Researcher: The target is a bacterial Nudix hydrolase domain-containing protein: MSRENWRNLIHKNKTYLPAFRYCPLCGTQLTYTKTFPPRPKCENCGFIQYVNPTVGVAVIILQNNKILLGKRCKEPFKDHWCIPCGHVEWGEDVREAAKREFKEETGLEVEIEKVFDVHSNFHHPLKLTVGIWFWGRIVGGKLQAGDDLSEVDFFDIYNLPQPMAFPTDIIVIENIKNRRGEGCHEDAFSRRVGG

The starting binder is a nanobody: QVQLVESGGGLVQAGGSLRLSCAASGSISSSNVMGWYRQAPGKQRELVATISNRGGTKYADSVKGRFTISRDNAKNTVYLQMNSLKPEDTAVYYCRHAQQVGSLVFDYWGQGTQVTVSS

Structure prediction before any mutation:
């Protein structure tokens, strides 16, 4: 990747490189690699800081053209609506993370089905994530907002509550609507009923 | 993961010498730093000396000129030659191995070896 191409990418996505100043192995002040993207590098021991996005997981529950959303109770985007989601923890399987986060936030127990969509999230310049949106099916529990959500409810995908927190959730919901409009014969509700 | 085996501690008279050894085994990455820290009774653990896989060294001011750190990369072993020992060098000496694997940093510590310097 060239220096100019890398600078254009950062400007377009309005993001910043959260870099260490000192080597975590030996404490020497870091320099940067001459390659692009430039990476913090230790000349004493050879440590290189790789700054990669984290992994987020979200579960789409769709019933009668209504999607389950949660209202955020913490910053960033407090009081904005989102598809319930959370981070995959170190050593955790992505589908188990999706089940865990969904139950913590909504009280519902779900089976995780196929991946619907994958997107890069750039809405927070210091917290880049790769998001995986799964189809999900409710198998138990009681709907009750918890953890980082103050409210949870079903909303018509053609009349979403405002404001929505994440542009990528809006894209996902638009993709759901577009596939239904293009003659998609199965959705999560139809698959469950046809069982 | 990484296991550390320390040796060479003991009792020595002031002005004497000791040589500590620490062998690292297991999943050793090429990007690593080994070294020695010490803790005297009632005090916090402090740096003594470190040496990187590239041979770069760092010393605490209190030991410069008296202690020499070295390593054998083929054996993943670090040595601390301690000369002109003083009673204030009395402490438990801990071997440290820090390494990078992918984007992660891992620290490993030995159980410690006692060095006692009598006046």

Where do they meet?

Modeller: On target loops comprising P24 to T28, E43 to I48, Y50, N52 and W90. The structures and binding outcomes here are all predicted, and none is measured. Numbering runs sequentially along each chain, without an antibody scheme.

Target L25 is a hydrophobic hub, met by binder V33 in CDR1 and A98 and V105 in CDR3. Around it, binder S52 and K58 in CDR2 and R96 and Q100 in CDR3 hydrogen-bond to the target's backbone. Each round modifies the incumbent, the best design so far.

Researcher: What does R96->I + S103->G do in CDR3?

Modeller: Predicted affinity is essentially unchanged, so the starting design stays. Isoleucine loses arginine's hydrogen bond to the target L25 backbone, while position 103 still grazes target Y50. Binder S52 gains a bond to target N44, which may compensate.

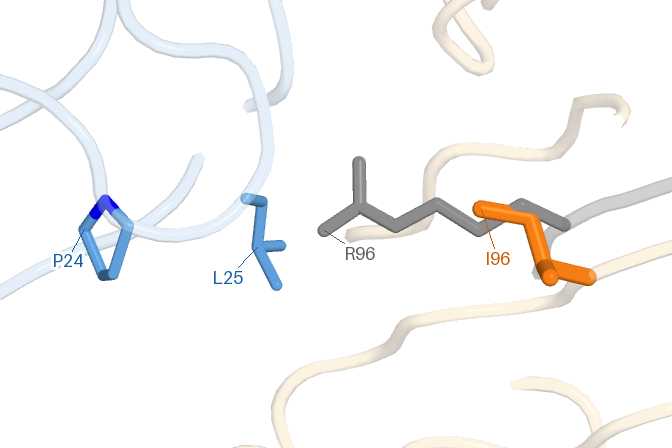
R96->I near target P24 and L25, with the old side chain gray, the new one orange and target residues blue. Throughout, dashed lines are the polar contacts of just the one model drawn; the text goes by what most predictions agree on, which may be fewer bonds.

Researcher: And S31->I + R54->Q + G56->N?

Modeller: The modelled interface improves, and this becomes the incumbent. In CDR1, I31 rests against target G46, which serine only brushed. In CDR2, Q54 gives up arginine's packing on target C45, but N56 hydrogen-bonds to the target N44 backbone. Either new contact could explain the gain.

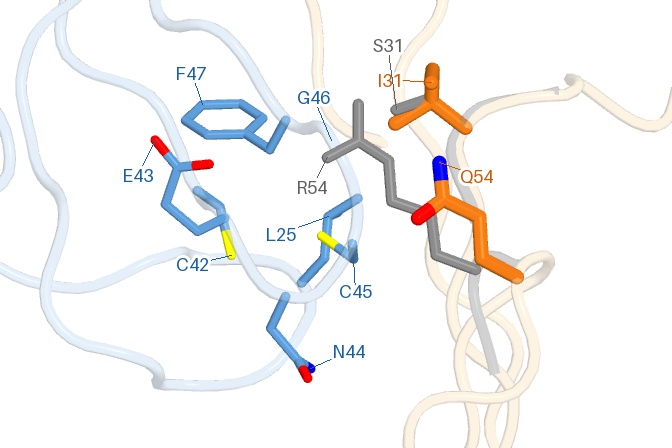
S31->I and R54->Q near target N44, C45 and G46.

Researcher: What about I31->L + R96->L + Q100->Y?

Modeller: The calculation strongly disfavors it. No reliable binding arrangement emerges, so there are no new contacts to interpret. The incumbent's R96 bonds to the backbone of target P24 and L25, and its Q100 to that of target I48; removing both side chains may be too costly.

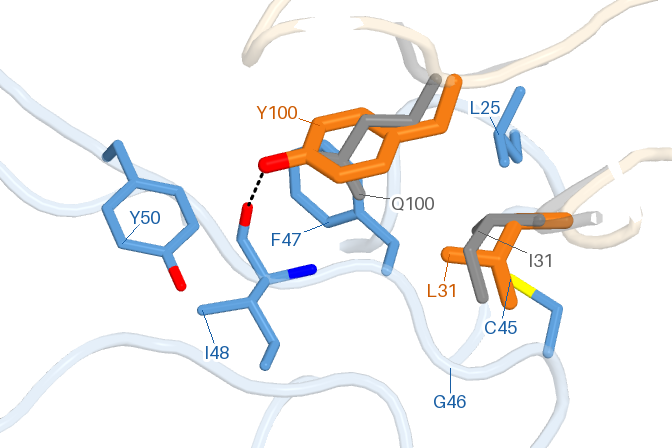
Q100->Y and I31->L with target G46, F47 and I48.

Researcher: How does I31->P + Q100->L + L104->F fare?

Modeller: Predicted affinity decreases. L100 still touches target F47 but has no amide to bond with target I48. P31 contacts target L25 in place of G46, and F104 keeps leucine's contact with target W90. Binder S103 and V105 also lose packing on target Y50 and F47, respectively, so several causes are plausible.

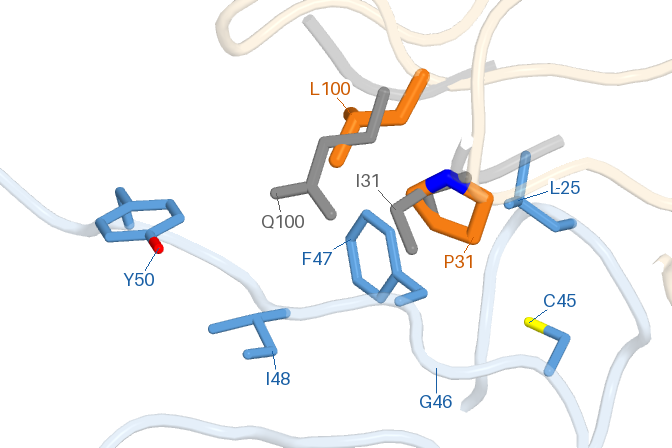
I31->P and Q100->L near target L25, G46, F47 and I48.

Researcher: What happens with R96->V + Q99->V + Q100->W?

Modeller: It is predicted to be severely damaging, and the binder cannot be placed with confidence. Binder Q99 only skimmed target L25, so losing the backbone bonds of binder R96 and Q100 seems the likelier cause.

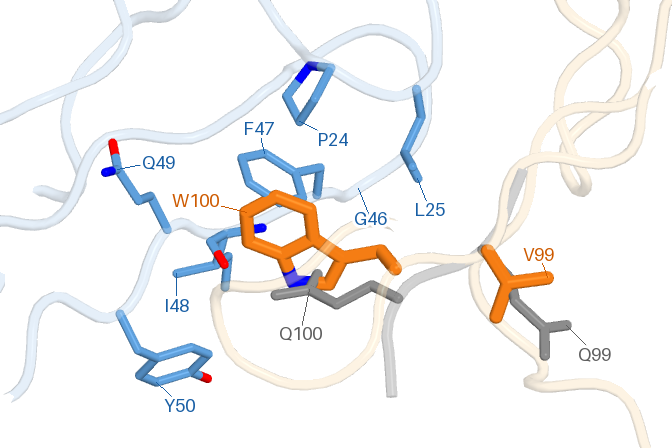
Q100->W and Q99->V, overlaid on the earlier design's pose, near target L25, F47 and I48.

Researcher: And A98->I + Q99->V + Q100->V?

Modeller: Predicted affinity falls steeply, again without a dependable pose. Binder A98 had nestled against target L25, and Q100 against target F47. Binder R96 is retained this time, so suspicion falls on replacing Q100, although that substitution is not isolated.

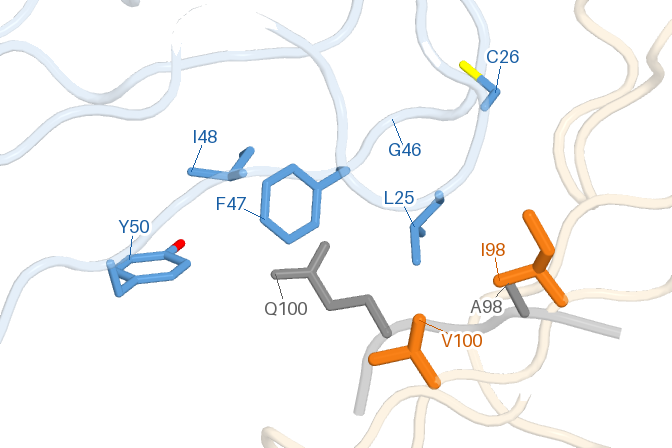
Q100->V and A98->I with target L25, F47 and I48.

Researcher: What does I31->L + L104->I give?

Modeller: The pair is predicted to be tolerated, with no real gain, so the incumbent stays. L31 keeps the contact with target G46 and adds target F47, while I104 still leans on target W90. Similar aliphatic side chains appear interchangeable here.

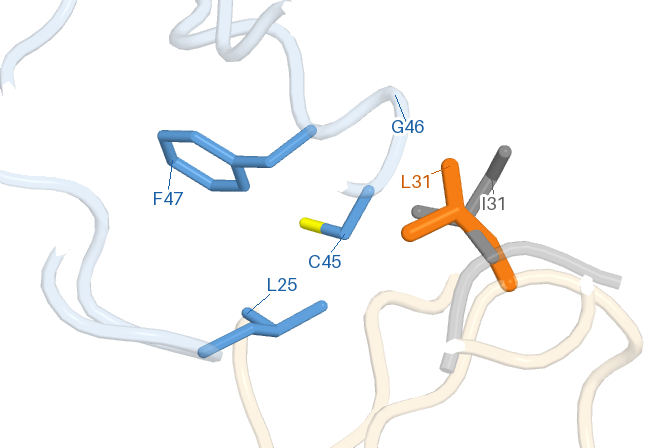
I31->L near target G46 and F47.

Researcher: How about A98->I + G102->W?

Modeller: This is predicted to improve binding, and both substitutions carry forward. I98 meets target L25 as alanine did, perhaps covering it more fully, whereas W102, like glycine, only grazes target Y50. Their contributions cannot be separated. Binder N56 gains packing on target N44, while binder V105 leaves target F47. Binder R96 loses its backbone bonds, so they seem dispensable here.

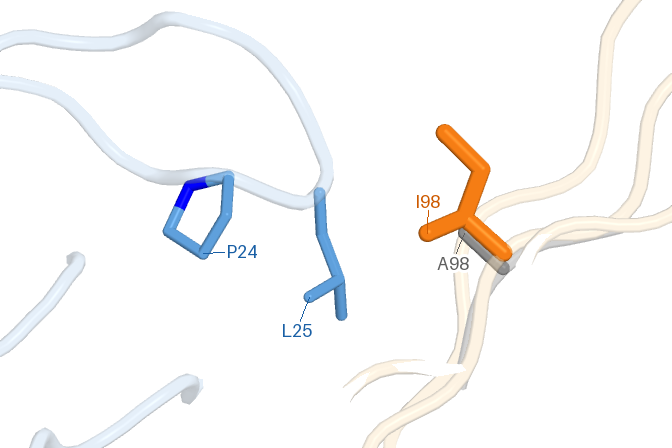
A98->I beside target P24 and L25.

Researcher: What of I31->V + V33->F?

Modeller: The modelled interface deteriorates badly. V31 retains the contact with target G46, but F33 loses target C45 while keeping L25 and C26. Binder K58 also loses its hydrogen bonds to target C26 and T28. The aromatic ring may be too bulky, disturbing the neighbouring contacts.

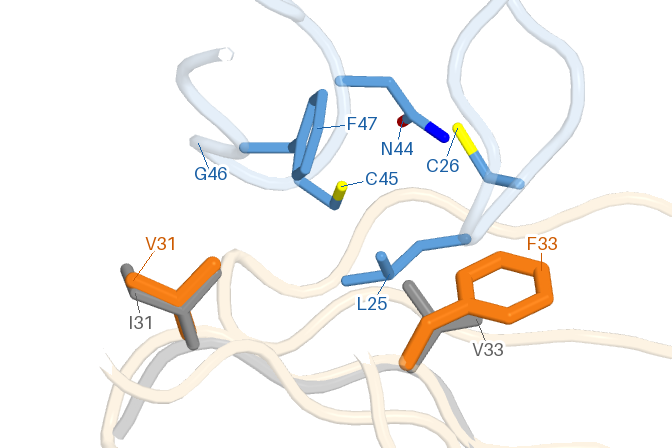
V33->F and I31->V near target L25, C26, C45 and G46.

Researcher: And the reversions I31->S + W102->G?

Modeller: They are predicted to impair binding greatly. Serine hardly reaches target G46, where isoleucine sat snugly, and binder V105 loses target P24. Position 102 is marginal to target Y50 either way, which suggests that position 31 matters more.

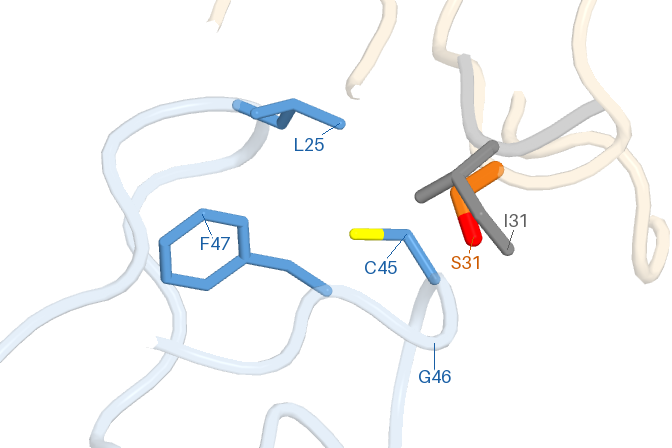
I31->S near target L25, C45 and G46.

Researcher: What comes of N32->Q + I98->V?

Modeller: Predicted affinity holds about level, and the incumbent remains. V98 preserves the packing on target L25, which Q32, like asparagine, merely brushes. A smaller branched side chain seems sufficient at 98.

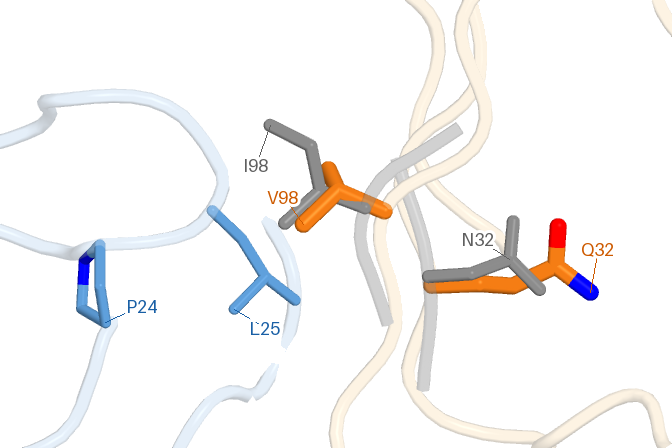
I98->V and N32->Q beside target P24 and L25.

Researcher: In CDR2, what does Q54->R + N56->G + K58->R do?

Modeller: The calculation has no clear preference, so nothing carries forward. G56 loses the backbone bond to target N44, and R58 bonds to target T28 but no longer to C26. R54 may offset this: where glutamine made little contact, it bonds to the target E43 backbone and lies against target N44 and C45.

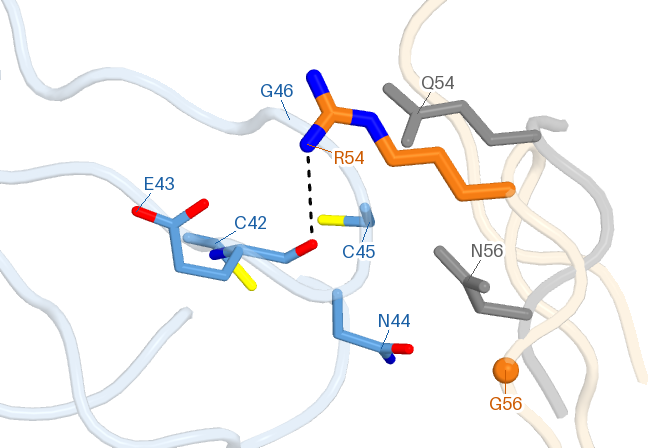
Q54->R and N56->G near target E43, N44 and C45.

Researcher: And I31->S + Q54->R + N56->G?

Modeller: That combination is heavily disfavored by the calculation. R54 and G56 behave as in the previous round, but S31 loses the packing on target G46. Position 58 also differs between these rounds, yet both serine reversions point to the value of hydrophobic bulk at 31.

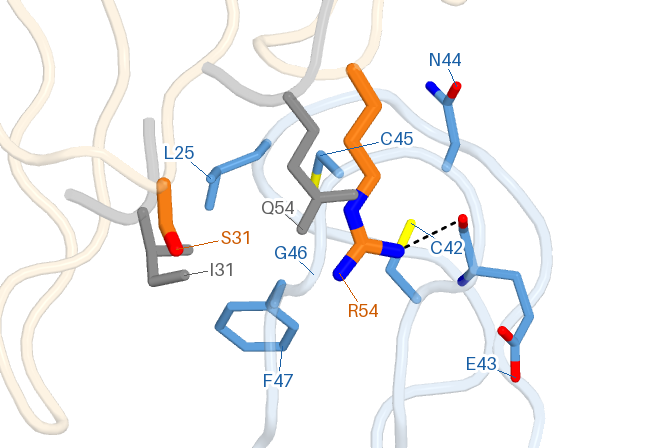
Q54->R and I31->S near target E43, C45 and G46.

Researcher: How does N53->S + N56->K compare?

Modeller: It is predicted to be neutral, leaving the incumbent in place. K56 keeps the packing on target N44 and shifts the backbone bond from there to target E43, apparently an even trade. S53 gains only a glancing contact with target C45.

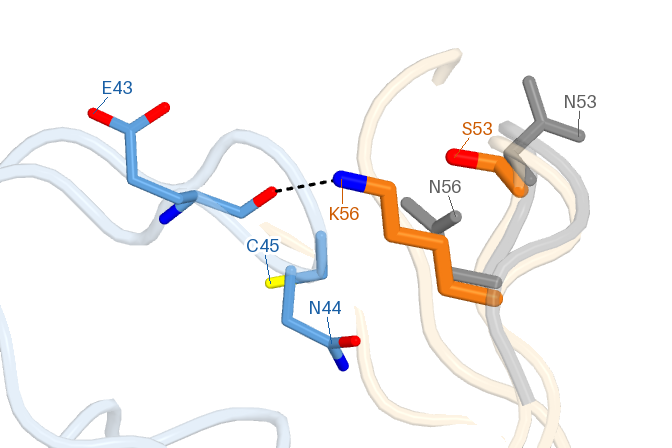
N56->K and N53->S near target E43, N44 and C45.

Researcher: What about Q54->M + L104->S?

Modeller: The pair is predicted to be advantageous and joins the incumbent. M54 settles against target C45, which glutamine scarcely touched; a flexible, nonpolar side chain plausibly suits that cysteine. S104 largely withdraws from target W90, so that packing seems unnecessary, though neither substitution can claim the gain alone.

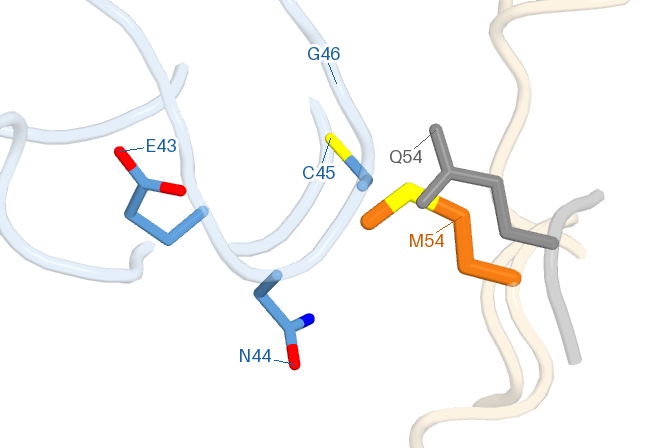
Q54->M near target N44, C45 and G46.

Researcher: What does N32->L + S103->A do?

Modeller: Predicted affinity decreases sharply. Where asparagine only skimmed target L25, L32 presses on target L25, C45, G46 and F47. Meanwhile binder I31 loses target G46, and binder V33 loses target L25 and C45, so leucine may be displacing its neighbours. A103 stays at the fringe of target Y50.

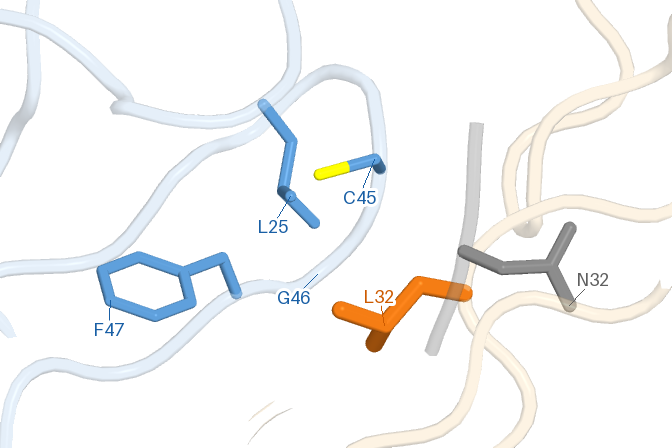
N32->L near target L25, C45, G46 and F47.

Researcher: And I98->M + F106->M?

Modeller: The modelled interface deteriorates greatly. M98 still contacts target L25, and M106 loses only a faint touch on target W90. These contacts do not explain so large a drop.

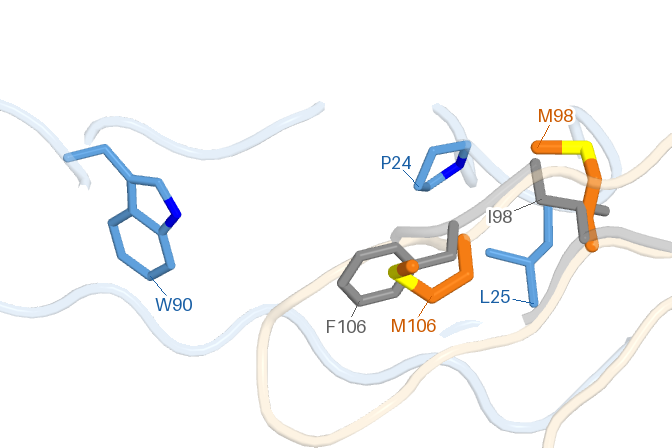
I98->M and F106->M with target P24, L25 and W90.

Researcher: How does S52->T + Q100->T fare?

Modeller: It is predicted to be very damaging. T52 keeps the backbone bond to target N44. T100 lies against target L25 and F47 but loses the bond to target I48, perhaps because threonine is too short. Binder K58 also loses its bond to target T28.

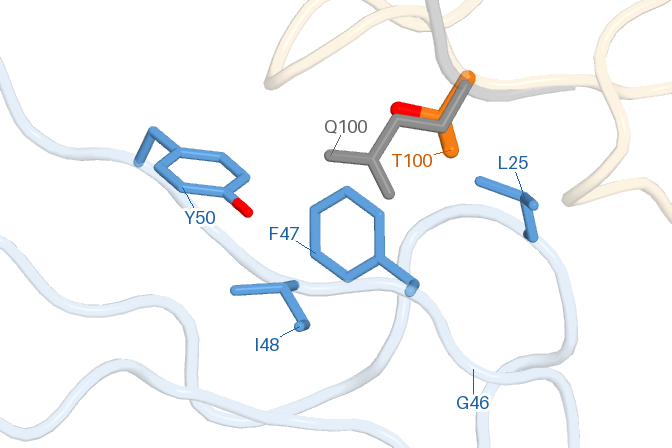
Q100->T near target L25, F47 and I48.

Researcher: Which design comes out best overall?

Modeller: The one carrying S31->I + R54->M + G56->N + A98->I + G102->W + L104->S. The calculation favors it far above the start, and its interface is confidently predicted.

Its sequence is: QVQLVESGGGLVQAGGSLRLSCAASGSISSINVMGWYRQAPGKQRELVATISNMGNTKYADSVKGRFTISRDNAKNTVYLQMNSLKPEDTAVYYCRHIQQVWSSVFDYWGQGTQVTVSS

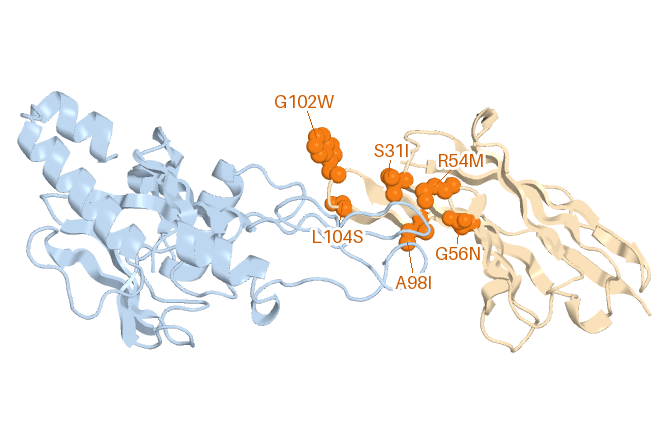
The whole final complex, with the target pale blue, the binder pale orange and side chains that differ from the start as orange spheres.

Researcher: What does this target want from a binder?

Modeller: The predictions favor moderately sized hydrophobic side chains surrounded by hydrogen bonds to the target's loop backbone. Binder V33, I98 and V105 gather around target L25, binder I31 covers target G46, and binder M54 meets target C45. Leucine at 31 and valine at 98 appear acceptable.

Among the polar residues, the predictions favor keeping binder Q100, which lies along target F47 and bonds to target I48. Every variant replacing it fares worse, though always alongside other substitutions. Binder S52 and N56 bond to target N44, and binder K58 to target C26 and T28, with some room for alternative donors at 56 and 58. Position 104 need not be hydrophobic.

As far as combined substitutions allow a judgment, the predictions argue against serine at 31, leucine at 32, phenylalanine at 33 and paired methionines at 98 and 106. Added hydrophobic contact appears useful only when it leaves the central packing intact.